A binder for this site on the Hpt domain-containing protein from Zobellella faced a mixed chemical problem: it had to cover leucine, valine and aromatic side chains on a helical surface while accommodating the acidic groups around them. The starting design was a helical minibinder of 76 residues. Every structure and every effect on binding described here was computed, and none was measured.

Target sequence: MTDWHNLQSRLPLLDRSRLAHLRQDLGVEVVKGLLTLFIEDIRQQRQEVAQAFADRDYVRLSHSCHSLKSVCGSYGVLRCQFLSEKLEAAGRREDSERVSAMTPVLLQGLEALLEEMANEVGGG

Starting binder sequence: NRRKEMKKELEKLLKALIRIFKAFGKDKFVKVAEALLKRVEDVSSDSDDSERIFDSMFEAIPALVPFFFRKIKREQ

Structure prediction before any mutation:
């Protein structure tokens, strides 16, 4: 059981209070458009992480994690931001043990995030 | 004043982004940027909540740029 695994589980997956404030400030249709674009970007980056992991391509994996860290940080998606940051660092160190342990957790967290965001767009 | 300057900066940024997004035929990005521009134009710089709204836009708009470039990169 690792320190990073416990820490990530305590972080929120999606900050609904922030979404409510964004809807108030920007308007419901603007936020719907932003989330739609964000979902598309996250889905593609998740696919890139999975492929880079399968190929054992740590450079490509680190690039995708860097992008995810930035995107997640922009929208206050703290759990996936934290996981992306840690996996990026592990990839840069070529720490194969940590990469193997962290990648499935990030991929699962991104899938859960995508489901919650789709519900926000579809459910209103 | 600061609110007036924030509004002008947002309008300038969004107009530039709309031009770029249109040049690449990215309709979804154009629609979002145009909706943001209309929102900025509709908010009075004299209103009590204008600074908060403009701050939210300054936080949200820069995220569009990395999305756009990643989308373009994948298509090439």
């Amino acid at each position: 059981m690792t320190d990073w695994h416990n820490l990530q589980s305590r972080l929120p997956l999606l900050d609904r209070s922030r979404l409510a404030h964004l809807r108030q400030d920007l308007g419901v249709e603007v936020v719907k458009g932003l989330l739609t674009l964000f979902i598309e970007d996250i889905r593609q980056q998740r696919q890139e992480v999975a492929q880079a992991f399968a190929d054992r391509d740590y450079v490509r994996l680190s690039h995708s994690c860097h992008s995810l860290k930035s995107v997640c940080g922009s929208y206050g998606v703290l759990r996936c931001q934290f996981l992306s940051e840690k996996l990026e660092a592990a990839g840069r160190r070529e720490d194969s043990e940590r990469v193997s342990a962290m990648t499935p957790v990030l991929l699962q967290g991104l899938e859960a995030l995508l489901e919650e965001m789709a519900n926000e767009v579809g459910g209103g | 004043n600061r609110r007036k300057e924030m509004k002008k900066e947002l309008e300038k940024l969004l107009k530039a982004l709309i031009r770029i997004f249109k040049a690449f035929g990215k309709d979804k990005f154009v629609k979002v940027a145009e909706a943001l521009l209309k929102r900025v134009e509709d908010v009075s710089s004299d209103s009590d909540d204008s600074e908060r709204i403009f701050d939210s836009m300054f936080e949200a708009i820069p995220a569009l740029v990395p999305f756009f470039f990643r989308k373009i990169k994948r298509e090439q």

Binder helix 2 laid F29, V32 and L36 along the target's nonpolar stretch from L26 to L37. From binder helix 3, M57 met target L26, and F67 lay among target L37, F38, D41 and V71. At the margins, binder R52, R70 and K71 formed salt bridges with target D25, D41 and E40, respectively. Each candidate was made from the best design so far and compared with it.

The first candidate carried P66G, and predicted affinity rose. Neither proline nor glycine at this helix 3 position kept a lasting contact with the target, so contacts did not explain the gain. Proline distorts helices, and its removal may have let the neighbouring binder F67 settle more easily. The change was carried forward.

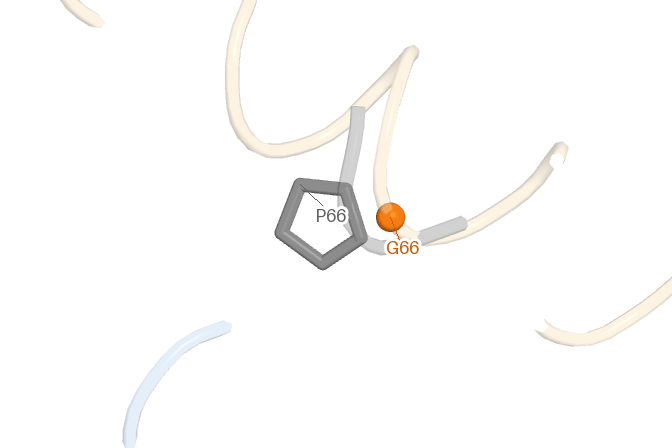
P66G, with the old side chain in gray and the new in orange; target residues, blue in these close-ups, are too distant to appear here. These views use one predicted model apiece and draw its polar contacts as dashes; the text counts only contacts that most of the models share.

With A35V, R52H and K71N together, the modelled interface deteriorated. Valine on helix 2 reached target E29 and V30, where alanine had only grazed V30. On helix 3, however, H52 reduced the salt bridge with target D25 to a hydrogen bond, and N71 lost the pairing with target E40. Removing positive charge opposite an acidic surface was a plausible cause, although no change was isolated. All were discarded.

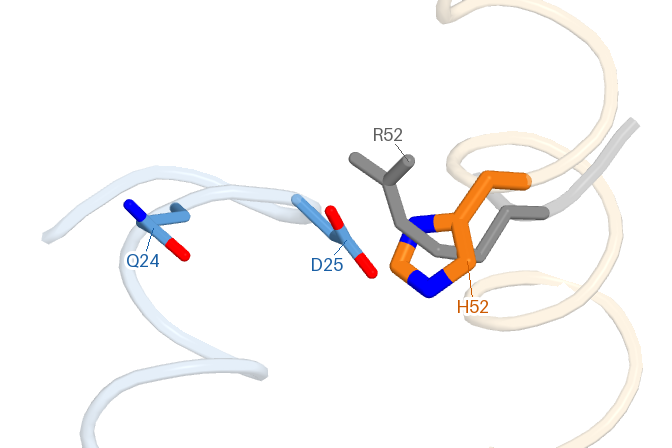
R52H beside target Q24 and D25.

R70H, on helix 3, was predicted to be harmless but no better. Histidine exchanged the salt bridge with target D41 for a hydrogen bond, stayed against that residue and also touched target S67. A neutral polar partner apparently sufficed here, but arginine was retained.

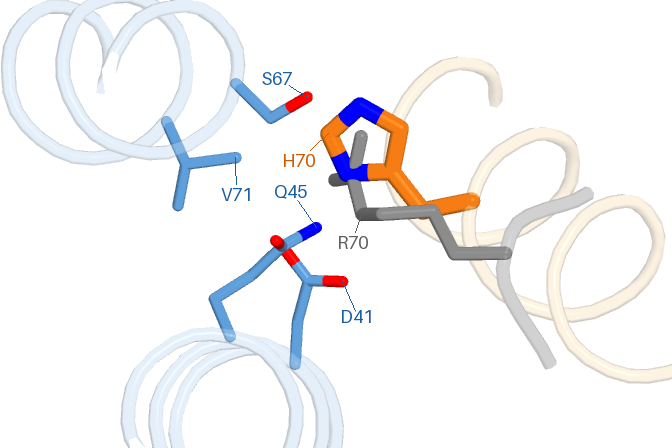
R70H with target D41, Q45, S67 and V71.

Combining V32T, A60E and R74H made the binder more likely to bind, by the model. Threonine, similar in shape to valine, preserved the helix 2 contacts with target G33, L34 and L37. On helix 3, A60 had only brushed target L26 and L34, whereas E60 lay against L22 and L34, formed a salt bridge with R18 and hydrogen-bonded to Y75. H74 gave up arginine's salt bridge with target D41 but stayed against Q44, which gained a hydrogen bond from the backbone of binder R70. Credit could not be assigned to any one change, and all three entered the best design so far.

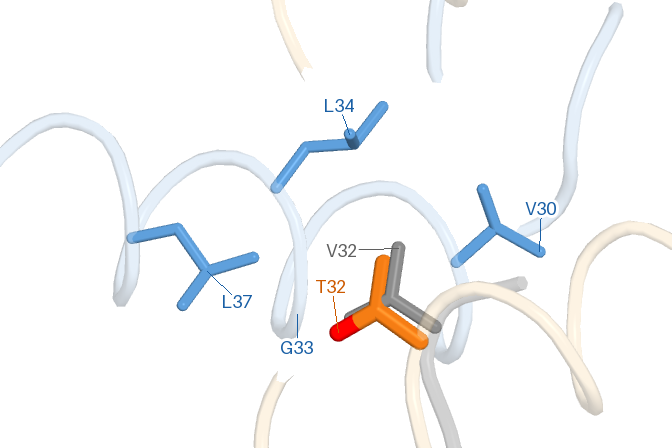
V32T with target V30, G33, L34 and L37.

Predicted affinity held steady under E5R, F29H and H74W. Binder position 5, on helix 1, stayed clear of the target, and H29 rested on target L37 as phenylalanine had. Tryptophan extended the contact at position 74 from target Q44 to D41 and Q45, and binder K28 met target E40, but the R70 backbone bond to Q44 disappeared. The set was not adopted.

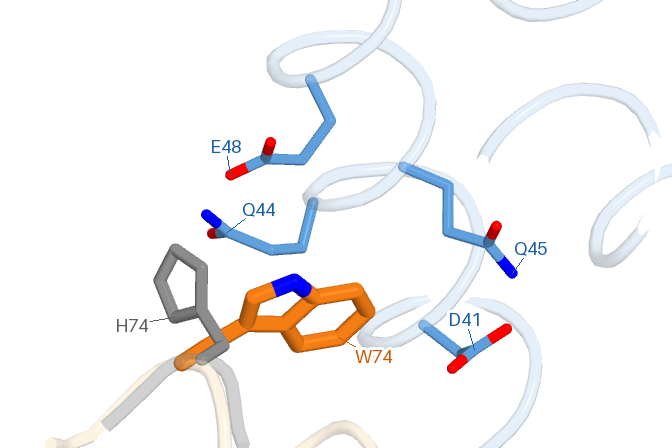
H74W with target D41, Q44, Q45 and E48.

S56A left the modelled interface about as good as before. Serine on helix 3 had hydrogen-bonded to target D25, while alanine only skimmed D25 and L26. The bond seemed dispensable, perhaps because binder R52 already supplied a partner for that carboxylate. Serine stayed.

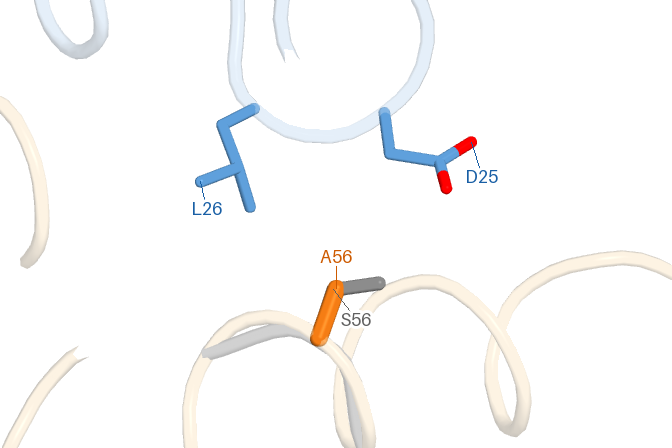
S56A near target D25 and L26.

The next candidate joined L36I, E59D and H74W, and was about equally likely to bind, by the model. I36 retained leucine's contact with target V30, and neither acid at position 59 engaged the target. W74 spread across target D41, Q44, Q45 and E48, but binder E60 lost target L22, binder F67 lost target Y75, and the R70 backbone bond was again absent. Gains and losses may have cancelled, and nothing was carried forward.

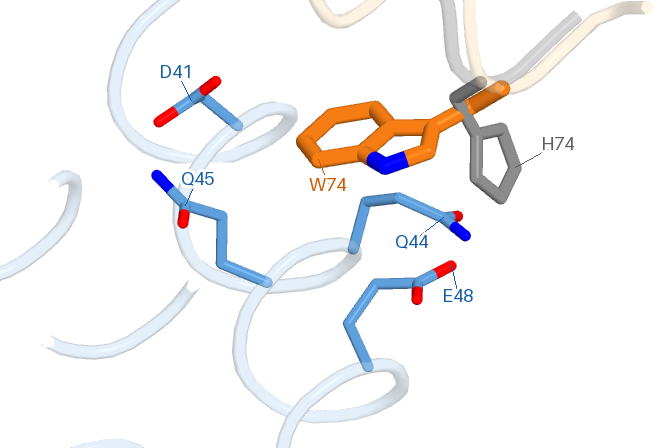
H74W against target D41, Q44, Q45 and E48.

When K28F, A35L and F67W were introduced, predicted affinity fell. On helix 2, F28 traded a salt bridge with target E40 for contact with G33, T36 and L37, while L35 touched target E29 and V30 just as alanine had. W67 reached target L34 but no longer met V71. Added contacts of binder E60 with target Y75 and binder K71 with target E40 did not compensate. The lost charge or a poorer fit of the larger ring could have been responsible, and the candidate was set aside.

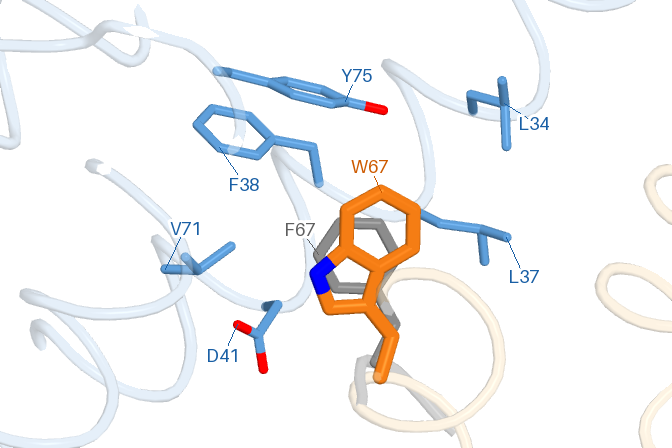
F67W among target L34, L37, F38, D41, V71 and Y75.

Made alone, H74W was predicted to be neutral. The indole covered target D41, Q45 and E48 in addition to Q44, again at the expense of the R70 backbone bond. Laying a large ring over such polar residues probably offered little hydrophobic reward, and histidine remained.

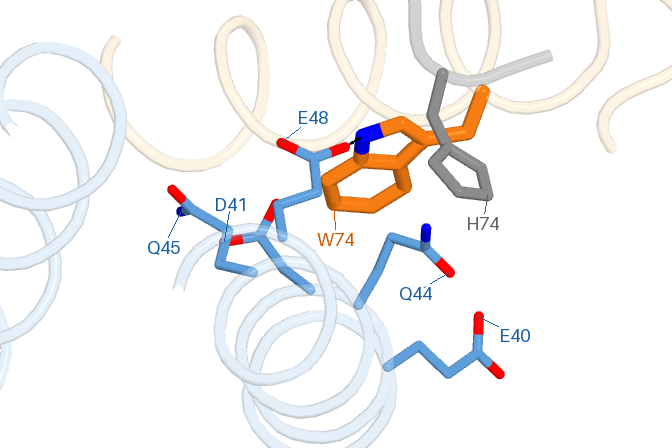
H74W alongside target E40, D41, Q44, Q45 and E48.

K38R produced no appreciable shift in predicted affinity. Lysine on helix 2 had made no persistent contact, whereas arginine formed a salt bridge with target E29, and binder K28 lay against target E40. Ion pairs at an interface edge compete with water, which may explain why this one added so little. It was not kept.

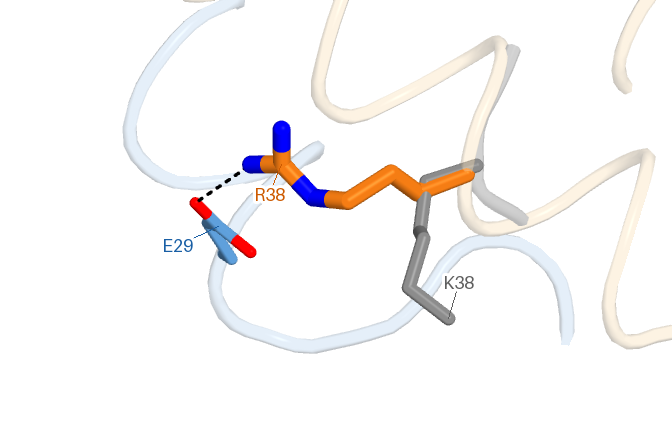
K38R and target E29.

After M57I, the modelled interface neither improved nor deteriorated. Isoleucine on helix 3 preserved the contact with target L26, which binder L36 now also touched. Either nonpolar side chain seemed to suit this leucine, and methionine was left in place.

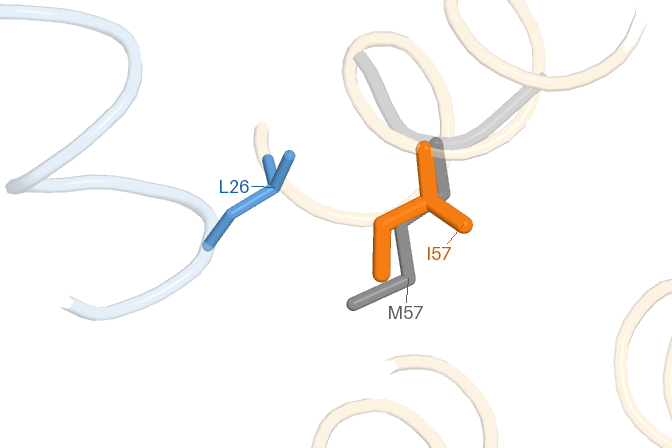
M57I next to target L26.

M57R made the binder far less likely to bind, by the model. Methionine had rested against target L26, but with arginine the binder could not be placed reliably, so no new contacts could be read. Since isoleucine was tolerated, the likely difficulty was burying a charged group against a nonpolar residue. The change was rejected.

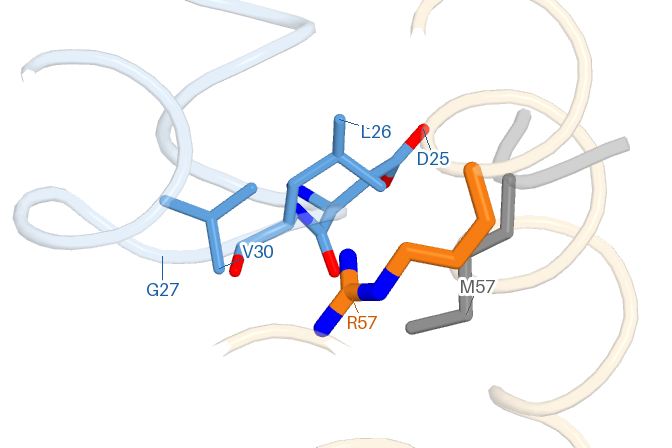
M57R, laid onto the earlier design's pose, with target D25, L26, G27 and V30.

E59D by itself was predicted to make no real difference. Although binder E59 had paired with target R18 in the starting design, it no longer held any contact, and the shorter aspartate made none either. Glutamate was retained.

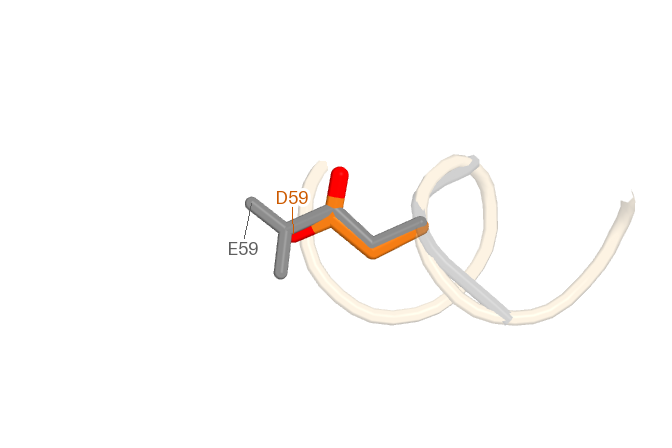
E59D, with no target residue near enough to be drawn.

With A35L alone, predicted affinity was essentially unchanged. Leucine met the same target residues as alanine, E29 and V30, so the extra bulk found no new partner and was not adopted. This pointed to K28F, F67W or the combination as the source of the earlier decline.

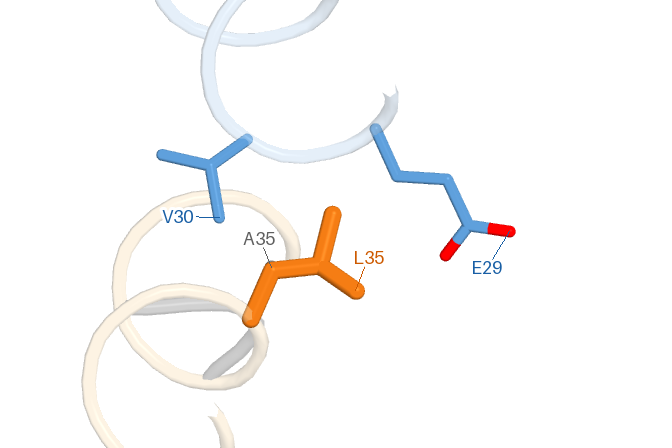
A35L beside target E29 and V30.

Together, L36I, K38R and H74W left the modelled interface at a similar level. I36 stayed on target V30, R38 paired with target E29, and W74 covered target D41, Q44 and Q45 while the R70 backbone bond was lost. Pooling these tolerated changes yielded no benefit, and the best design so far stood.

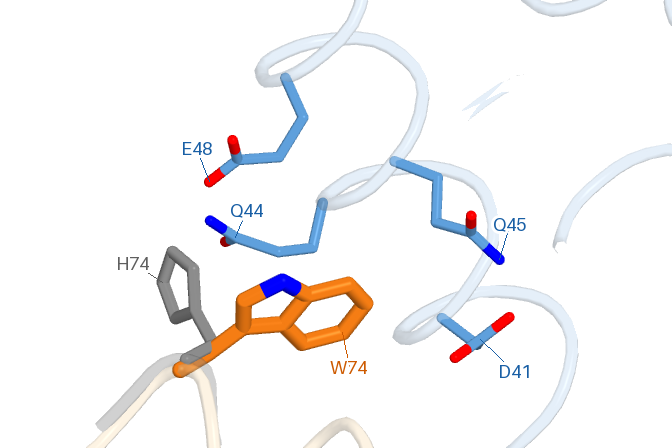
H74W near target D41, Q44, Q45 and E48.

E60N was predicted to be harmless, though not helpful. Asparagine lay against target L26 and L34, giving up glutamate's contacts with R18, L22 and Y75, and binder S56 lost its hydrogen bond to target D25. The salt bridge with R18 therefore appeared unnecessary, and was unlikely to explain the earlier gain alone. Glutamate was kept.

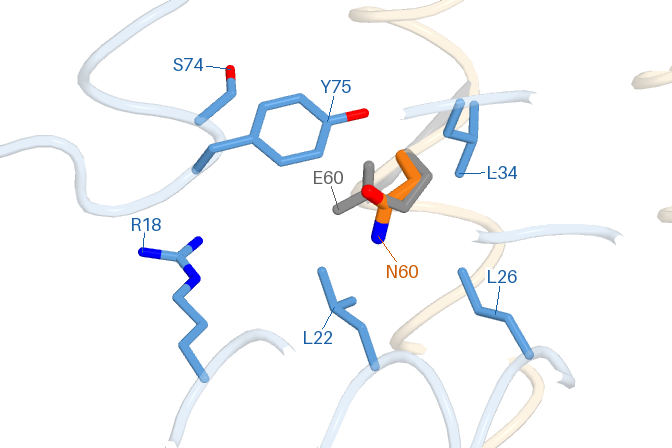
E60N with target R18, L22, L26, L34, S74 and Y75.

The best design overall carried V32T, A60E, P66G and R74H. Its predicted binding was far better than that of the starting design, and its interface was modelled with confidence.

Final binder sequence: NRRKEMKKELEKLLKALIRIFKAFGKDKFVKTAEALLKRVEDVSSDSDDSERIFDSMFEEIPALVGFFFRKIKHEQ

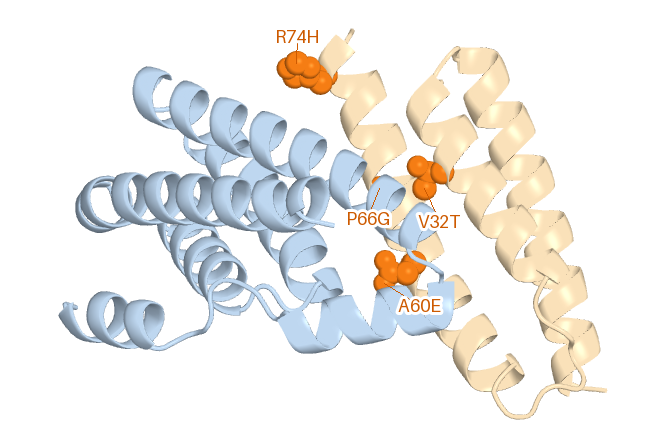
The final complex, with the target in pale blue, the binder in pale orange and side chains that differ from the start as orange spheres.

Overall, the predictions favored a nonpolar centre with a charged border. The clearest requirement was at binder position 57, where methionine or isoleucine suited target L26 and arginine was to be avoided. Binder F29, T32 and L36 covered the target from V30 to L37, and binder F67 sat among target L37, F38, V71 and Y75. Glycine was preferred to proline at binder position 66, and either glutamate or asparagine served at position 60, against target L34.

Around that centre, the predictions favored keeping binder R52 opposite target D25, binder K28 and K71 opposite target E40, and phenylalanine rather than tryptophan at position 67, although this evidence came only from combined changes. Binder position 70 accepted arginine or histidine against target D41. Extra bulk at binder positions 35 and 74, or another peripheral salt bridge from position 38, brought no predicted advantage.